# Nanobody mutants against a DUF1801 domain-containing protein

The target is a DUF1801 domain-containing protein from Actinomycetota.

Target sequence: MDFIERLDEPQRTEIRRVHDLITTVAPDLEVEAGEKIIGYGPYHYRYASGREGDAHLIGLAPRKGSISLYVSCTKDGAYLAESYVDRLPKASIGKSCVRFKRTSDLDLAILRELIAEAARLGPPYVATP

Starting nanobody, numbered sequentially along the chain: QVQLVESGGGLVQAGGSLRLSCAASGSISAFPVMGWYRQAPGKQRELVAAIYLDGDIEYADSVKGRFTLSRDNAKNTVYLQMNSLKPEDTAVYYCNVYIGRDYWGQGTQVTVSS

Here is the predicted structure of the unmutated complex.
């Protein structure tokens, strides 16, 4: 896709690897690229406060010197990504953000597991008809 | 959905300063990416500065050290403080926020005279 093709190396290869992992694990998520981020699984959210908007279940952003993977999912009232902090020790994890320098720093089987679980759980705060 | 209102542009002499504001309509708690782009006549739109959800900020090399991006979540507003302005900073500046998709402001003209 054009977003990935416009990146300089080594980021292009690293982002393509994560992108391919997401699309392989969760093929039903629609892919939408923005200016700085690739979104996967668009949805509409509505908080109890009445605040609402559009988001993606998963987001992938190339950063200077790092990669950010945003996982919107919650499980048992907490961000799903935070439950992986001990299994992805070279990533910096806070709230919905998993940040790492390169894919070789991670166990990609664990990253795949996170993506698969996010796809199974689905987006938070979706209004029910 | 999200509407963006930009302000703070205008005409300034080289070496001067301007502060751009972008207020988002509606309620926001955190945007994954917020920032500013600019487009000079005959040129492609380019990133000026972006702030990510985790607070990290990316600046274009041409503005680093002169421009400062900040965010006030209570006011749903992002600011671009532009110091030591040069004629090559002359452009239309666009606020951008990403939440589900990219939203763009109408653009505000900044003109730096020599």

All structures and binding effects described here are computational predictions that have not been tested by experiment.

## 1. S29Q/V33P/Y52D/I99H

S29Q/V33P/Y52D/I99H underperforms the starting design in silico. Originally, Ser29 in the binder's CDR1 hydrogen-bonds to target Arg51, and Val33 packs against target Lys36. Tyr52 in CDR2 rests on target Arg63, while Ile99 in CDR3 only grazes target Asp54. The mutant has no reliable pose, so its contacts are unknown and no single change can be blamed.

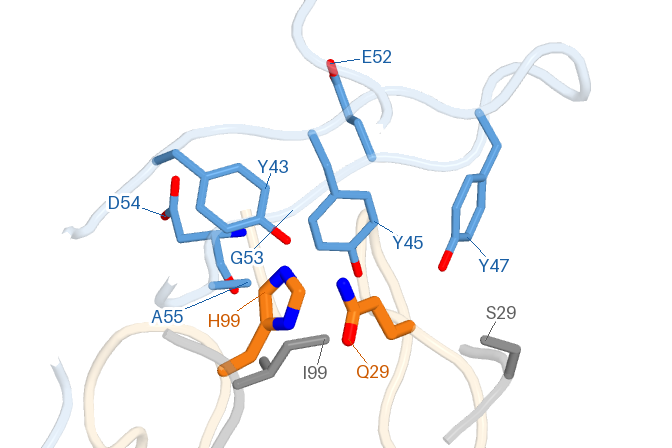
S29Q and I99H overlaid on the earlier pose near target Tyr45 and Asp54, with old side chains gray, new ones orange and target residues blue. Dashes in these pictures mark polar contacts in a single prediction; the text counts only contacts that most of the models share.

## 2. L53W/D102A

L53W/D102A also underperforms the start in silico. Binder Leu53 in CDR2 packs against target Tyr70, and Asp102 in CDR3 lies against target Gly34 and Glu35, hydrogen-bonding to the Glu35 backbone. The mutant cannot be placed with confidence. Tryptophan may be too bulky, and alanine has no side-chain hydrogen-bond acceptor.

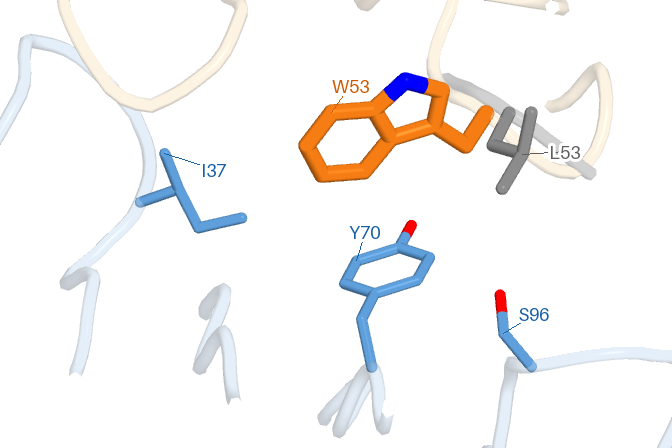
L53W overlaid on the earlier pose beside target Ile37, Tyr70 and Ser96.

## 3. Y52E/D102Y

The starting design outperforms Y52E/D102Y in silico. Glutamate at binder position 52 could in principle pair with target Arg63, but it replaces the ring that packs there. Tyrosine also replaces the compact Asp102 beside the target's Glu35 backbone. No dependable pose emerges to separate these effects.

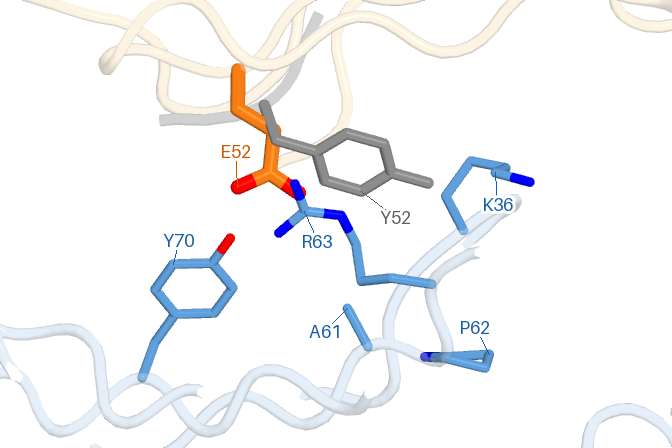
Y52E overlaid on the earlier pose near target Lys36, Arg63 and Tyr70.

## 4. E58R/I99T/D102R/Y103V

E58R/I99T/D102R/Y103V underperforms the start in silico, and its placement is uncertain. Binder Glu58 in CDR2 forms a salt bridge with target Lys36, which arginine would be expected to repel. Asp102 and its hydrogen bond are also replaced. There is less to lose at binder Ile99, which hardly meets the target, or Tyr103, which has no consistent contact.

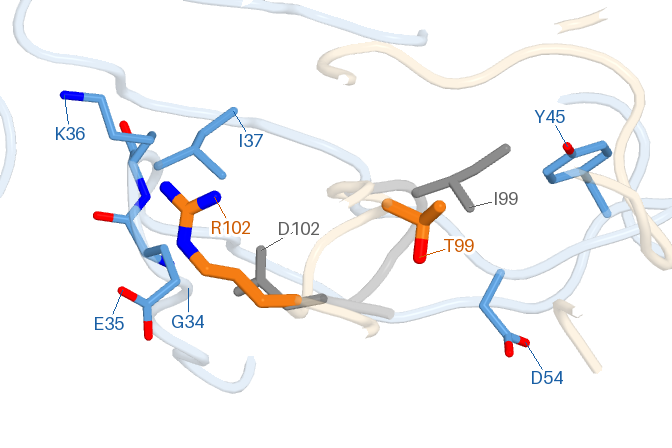
D102R and I99T overlaid on the earlier pose near target Gly34, Glu35, Tyr45 and Asp54.

## 5. D102W

On its own, D102W underperforms the start in silico. The mutant has no trustworthy pose, but the loss can be assigned to binder position 102. A large ring evidently does not substitute for aspartate against target Gly34 and Glu35, probably because the site suits a short group that accepts a backbone hydrogen bond.

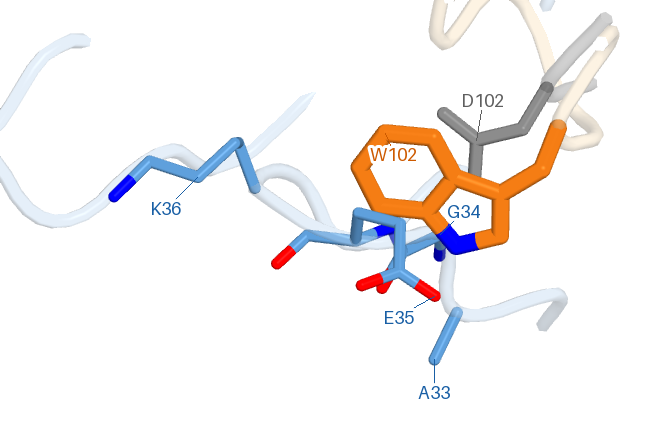
D102W overlaid on the earlier pose beside target Gly34 and Glu35.

## 6. V33L/Y52F/L53P/I99F

V33L/Y52F/L53P/I99F outperforms the start in silico and becomes the running best. Binder Phe52 keeps the contact with target Arg63 and adds Lys36 and Ala61. Leu33 packs against target Ile37 in place of Lys36, Pro53 keeps the contact with target Tyr70, and Phe99 only brushes the surface.

Elsewhere, binder Glu58 gains a salt bridge to target Arg63 and packs against target Lys64, to which the backbone of binder Tyr59 now hydrogen-bonds. CDR2 may be better seated, although the gain cannot be assigned to one change.

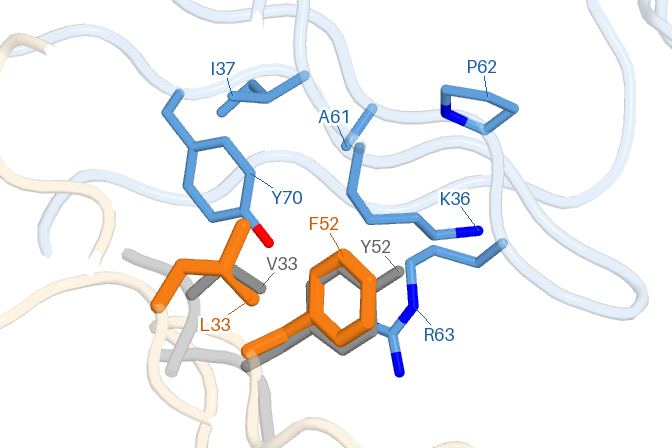
Y52F and V33L near target Lys36, Ile37, Ala61 and Arg63.

## 7. D56P/G100Q

D56P/G100Q underperforms the running best in silico by a wide margin and yields no reliable pose. Binder Asp56 in CDR2 forms salt bridges with target Arg63 and Arg99, which proline cannot make. Gly100 in CDR3 lightly touches target Glu32 and His56, and glutamine adds bulk there. The lost charge pairing is a plausible cause, but it is not isolated.

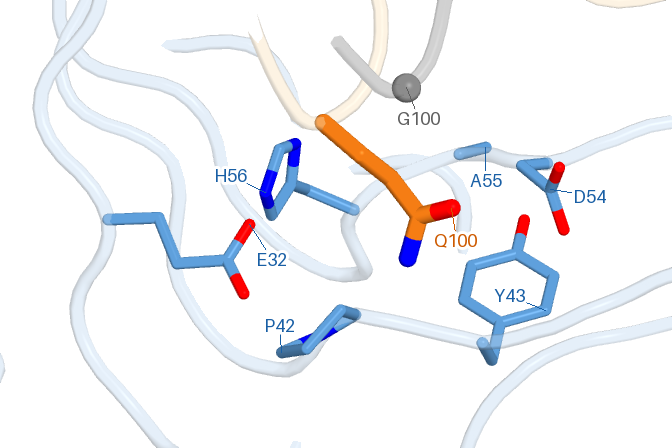
G100Q near target Glu32, Pro42 and His56.

## 8. S27W/F52S

In silico, S27W/F52S strongly underperforms the running best, and the model cannot place it confidently. Binder Ser27 in CDR1 has no steady contact at this stage, whereas Phe52 packs against target Lys36, Ala61 and Arg63. Serine is probably too small to cover that patch, though the tryptophan may also contribute.

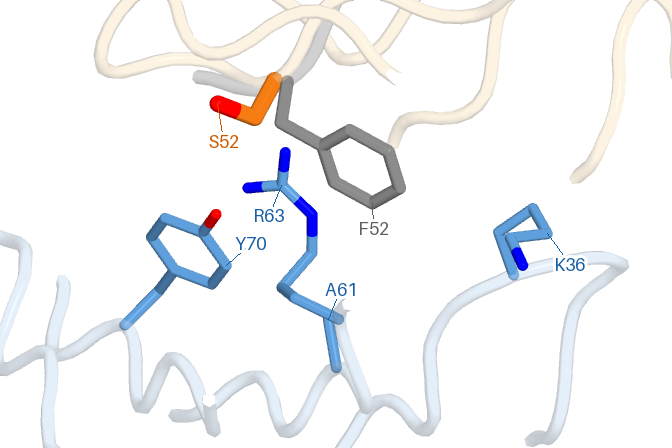
F52S overlaid on the earlier pose near target Lys36, Ala61, Arg63 and Tyr70.

## 9. F52L/D54E/D56E/Y98E

F52L/D54E/D56E/Y98E substantially underperforms the running best in silico. It removes the binder's Phe52 ring and lengthens both Asp54, which touches target Cys97, and the salt-bridging Asp56. It also puts a charge in place of CDR3 Tyr98, which packs against target Gly34, Ile37 and His56. Glutamate seems ill suited to that partly nonpolar site, but there is no credible pose to confirm this.

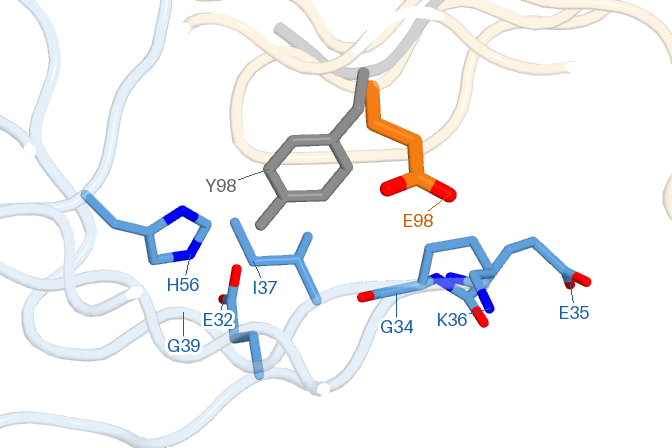
Y98E overlaid on the earlier pose near target Glu32, Gly34, Ile37 and His56.

## 10. S27G/D54N

The running best outperforms S27G/D54N in silico, and the mutant's pose is unresolved. Binder Ser27 has no stable contact to lose. Binder Asp54 packs against target Cys97 and, in the starting design, pairs with target Arg63 and Arg99. Asparagine keeps its shape but removes a charge that may suit these basic surroundings, while glycine could loosen CDR1.

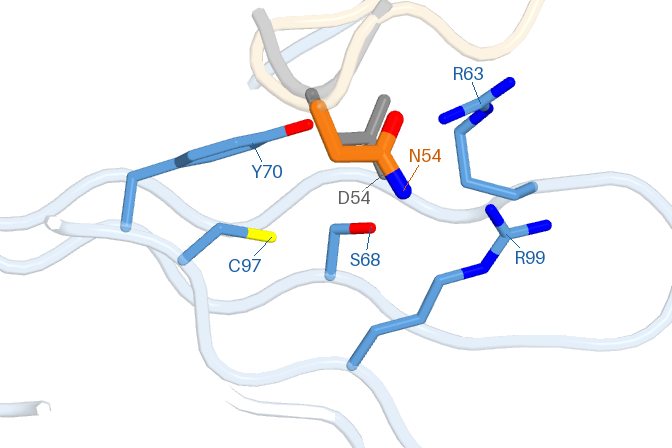
D54N overlaid on the earlier pose near target Arg63, Cys97 and Arg99.

## 11. S27G/L33N/E58D/D102T

S27G/L33N/E58D/D102T underperforms the running best heavily in silico, with no convincing pose. Besides the glycine at position 27, it makes binder Leu33 polar where it meets target Ile37 and shortens Glu58, which reaches target Arg63 and Lys64. Threonine replaces Asp102 at the target's Glu35 backbone. Any of these could contribute.

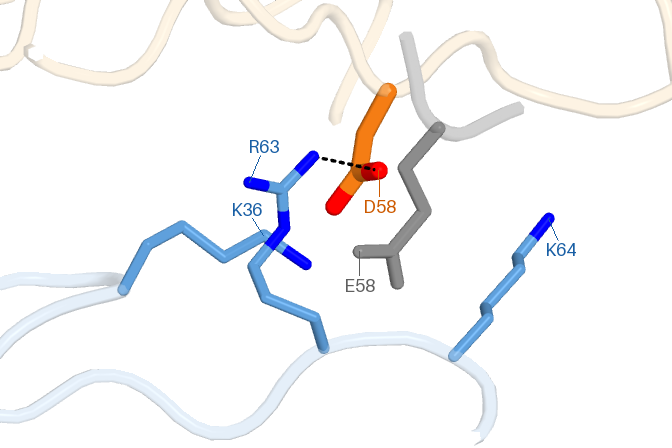
E58D near target Lys36, Arg63 and Lys64.

## 12. S27G/P53F/Y98K/F99W

For S27G/P53F/Y98K/F99W, the result is again a large underperformance in silico. The mutant repeats the glycine and enlarges both binder Pro53, next to target Tyr70, and the lightly engaged Phe99. Lysine replaces the Tyr98 ring against target Gly34, Ile37 and His56. Crowding and lost ring packing are both possible, but the pose is too uncertain to say.

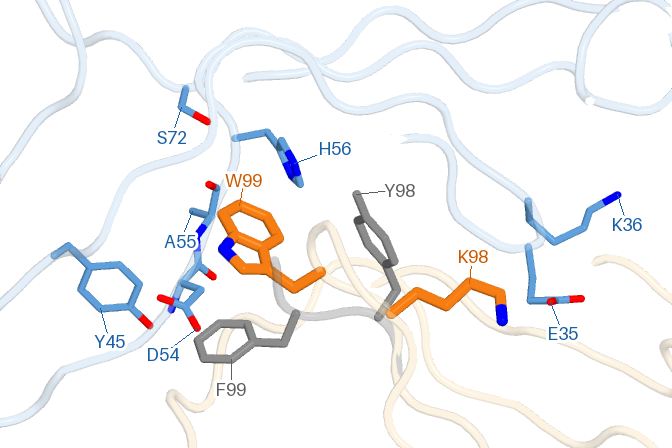
F99W and Y98K overlaid on the earlier pose near target Glu35, Tyr45, Asp54 and His56.

## 13. P32M/Y98F

P32M/Y98F outperforms the running best in silico by a wide margin and is carried forward. Binder Pro32 in CDR1 has no steady contact, whereas Met32 packs against target Asp54. Phe98 retains target Gly34, Ile37 and His56 and adds Glu32 and Ala33.

Binder Ser29 now packs against target Tyr45 and Gly53 and hydrogen-bonds to the target's Asp54 backbone, although binder Phe52 loses target Lys36. Removing the hydroxyl may let the ring sit closer, and replacing proline may let CDR1 settle. Neither change is tested alone.

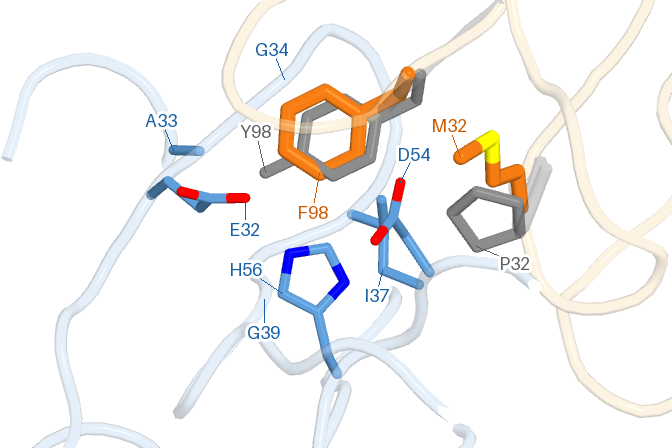
Y98F and P32M near target Glu32, Ile37, Asp54 and His56, with the old binder overlaid on the new pose.

## 14. F52P

The single change F52P greatly underperforms the new running best in silico and leaves no reliable pose. Binder Phe52 spans target Ala61, Arg63 and Tyr70. Proline lacks that reach and constrains the backbone, so lost packing, a distorted CDR2 or both could explain the result.

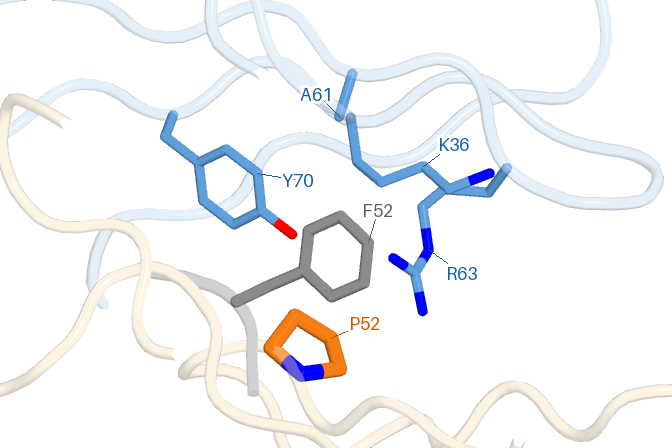
F52P near target Ala61, Arg63 and Tyr70.

## 15. S29T/L33I/D54V/G100Q

S29T/L33I/D54V/G100Q markedly underperforms the running best in silico. Binder Thr29 only skims the target, losing serine's hydrogen bond to the target's Asp54 backbone. Val54 keeps target Tyr70 but loses Cys97, while Ile33 touches target Lys36 and Ile37 as leucine does. Gln100 replaces glycine's backbone hydrogen bond to target Glu32 with one of its own and packs against Glu32 and Pro42.

Binder Phe31 loses target Tyr45 and Ala55, and Met32 shifts from target Asp54 to His56. The weaker seating of CDR1 appears to outweigh the new contacts.

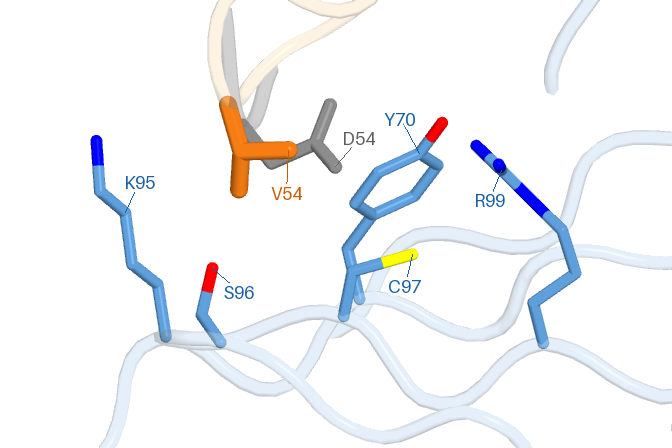
D54V near target Tyr70, Cys97 and Arg99.

## 16. L33V

L33V, which restores the starting residue, outperforms the running best in silico and replaces it. Binder Leu33 packs against target Lys36 and Ile37, whereas valine touches only Ile37. Target Lys36 now packs against binder Phe52 and forms a salt bridge with binder Glu58. The smaller side chain probably leaves the lysine room to reach these partners.

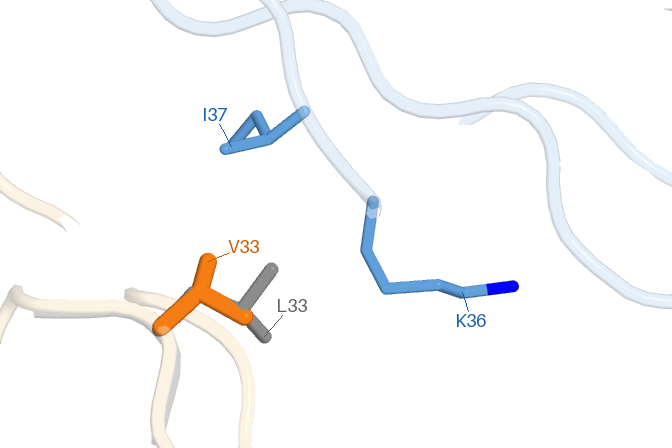
L33V beside target Lys36 and Ile37.

## 17. F52L/F99Y

The running best far outperforms F52L/F99Y in silico. Binder Leu52 keeps target Lys36 and Arg63 but loses Ala61 and Tyr70. Tyr99 hydrogen-bonds to and packs against target Asp54, giving up phenylalanine's contacts with Pro42, Ala55 and His56.

Binder Val33 gains target Lys36, but Ser29 loses target Gly53 and its hydrogen bond to the Asp54 backbone, and Phe31 loses target Tyr45. The new hydrogen bond apparently does not repay the lost packing.

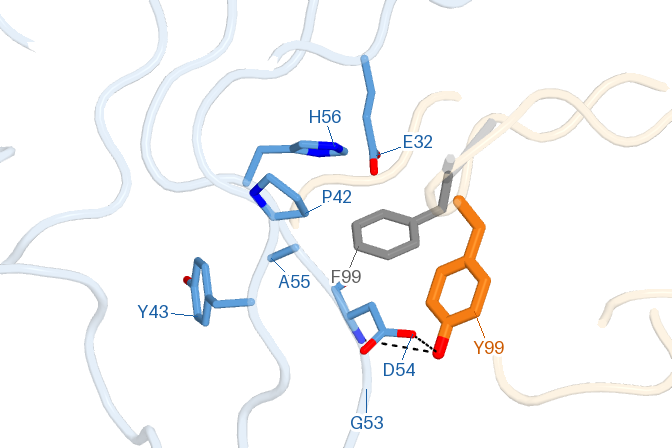
F99Y near target Pro42, Asp54, Ala55 and His56.

## 18. D102K

D102K underperforms the running best sharply in silico, with no dependable pose. Binder Asp102 sits close to the like-charged target Glu35, so lysine might seem a better partner. However, aspartate also packs against target Gly34 and Glu35 and hydrogen-bonds to the Glu35 backbone. That local fit seems to matter more than charge, consistent with the result for tryptophan.

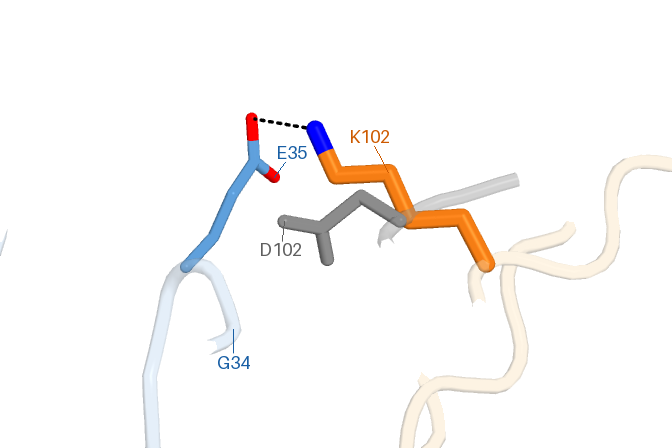
D102K beside target Gly34 and Glu35.

## Final design

The best design overall is mutant 16, which differs from the start by P32M/Y52F/L53P/Y98F/I99F. It far outperforms the start in silico and has a confidently predicted interface.

Final sequence: QVQLVESGGGLVQAGGSLRLSCAASGSISAFMVMGWYRQAPGKQRELVAAIFPDGDIEYADSVKGRFTLSRDNAKNTVYLQMNSLKPEDTAVYYCNVFFGRDYWGQGTQVTVSS

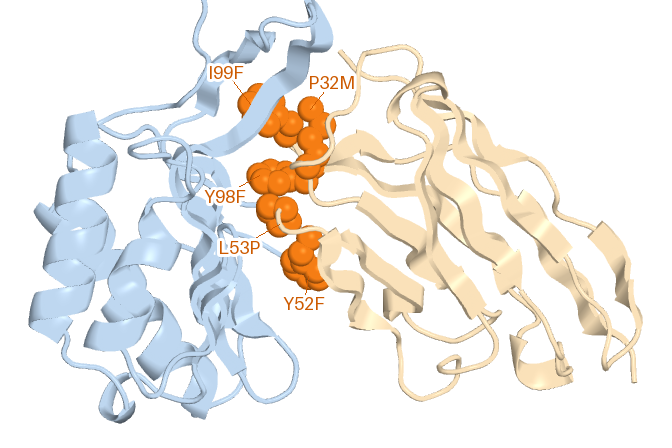
The final complex, with the target pale blue, the binder pale orange and side chains that differ from the start as orange spheres.

## What the target wants from a binder

The predictions favor phenylalanine at three binder positions. Phe52 covers target Lys36, Ala61, Arg63 and Tyr70. Phe98 lies against target Glu32 to Gly34, Ile37 and His56, and Phe99 against target Pro42 and Asp54 to His56. Compact nonpolar residues suit the area around target Ile37, with binder Val33 preferred to leucine and Pro53 also meeting target Tyr70.

Acidic CDR2 residues are favored at the target's basic patch. Binder Asp56 pairs with target Arg63 and Arg99, Glu58 pairs with target Lys36 and Arg63, and Asp54 packs against target Tyr70 and Cys97. In CDR1, Ser29, Phe31 and Met32 engage target Tyr45 and Gly53 to Ala55. Binder Asp102 hydrogen-bonds to the backbone of target Glu35, which also forms a salt bridge with the binder's framework Arg45.

The clearest changes to avoid, each tested alone, are proline at binder position 52 and tryptophan or lysine at 102. Evidence from combined changes also argues against other nonaromatic residues at 52, charges at 98, side chains at 100 and altering the CDR2 acids. In these models, an added hydrogen bond or an apparently better charge match does not make up for lost packing.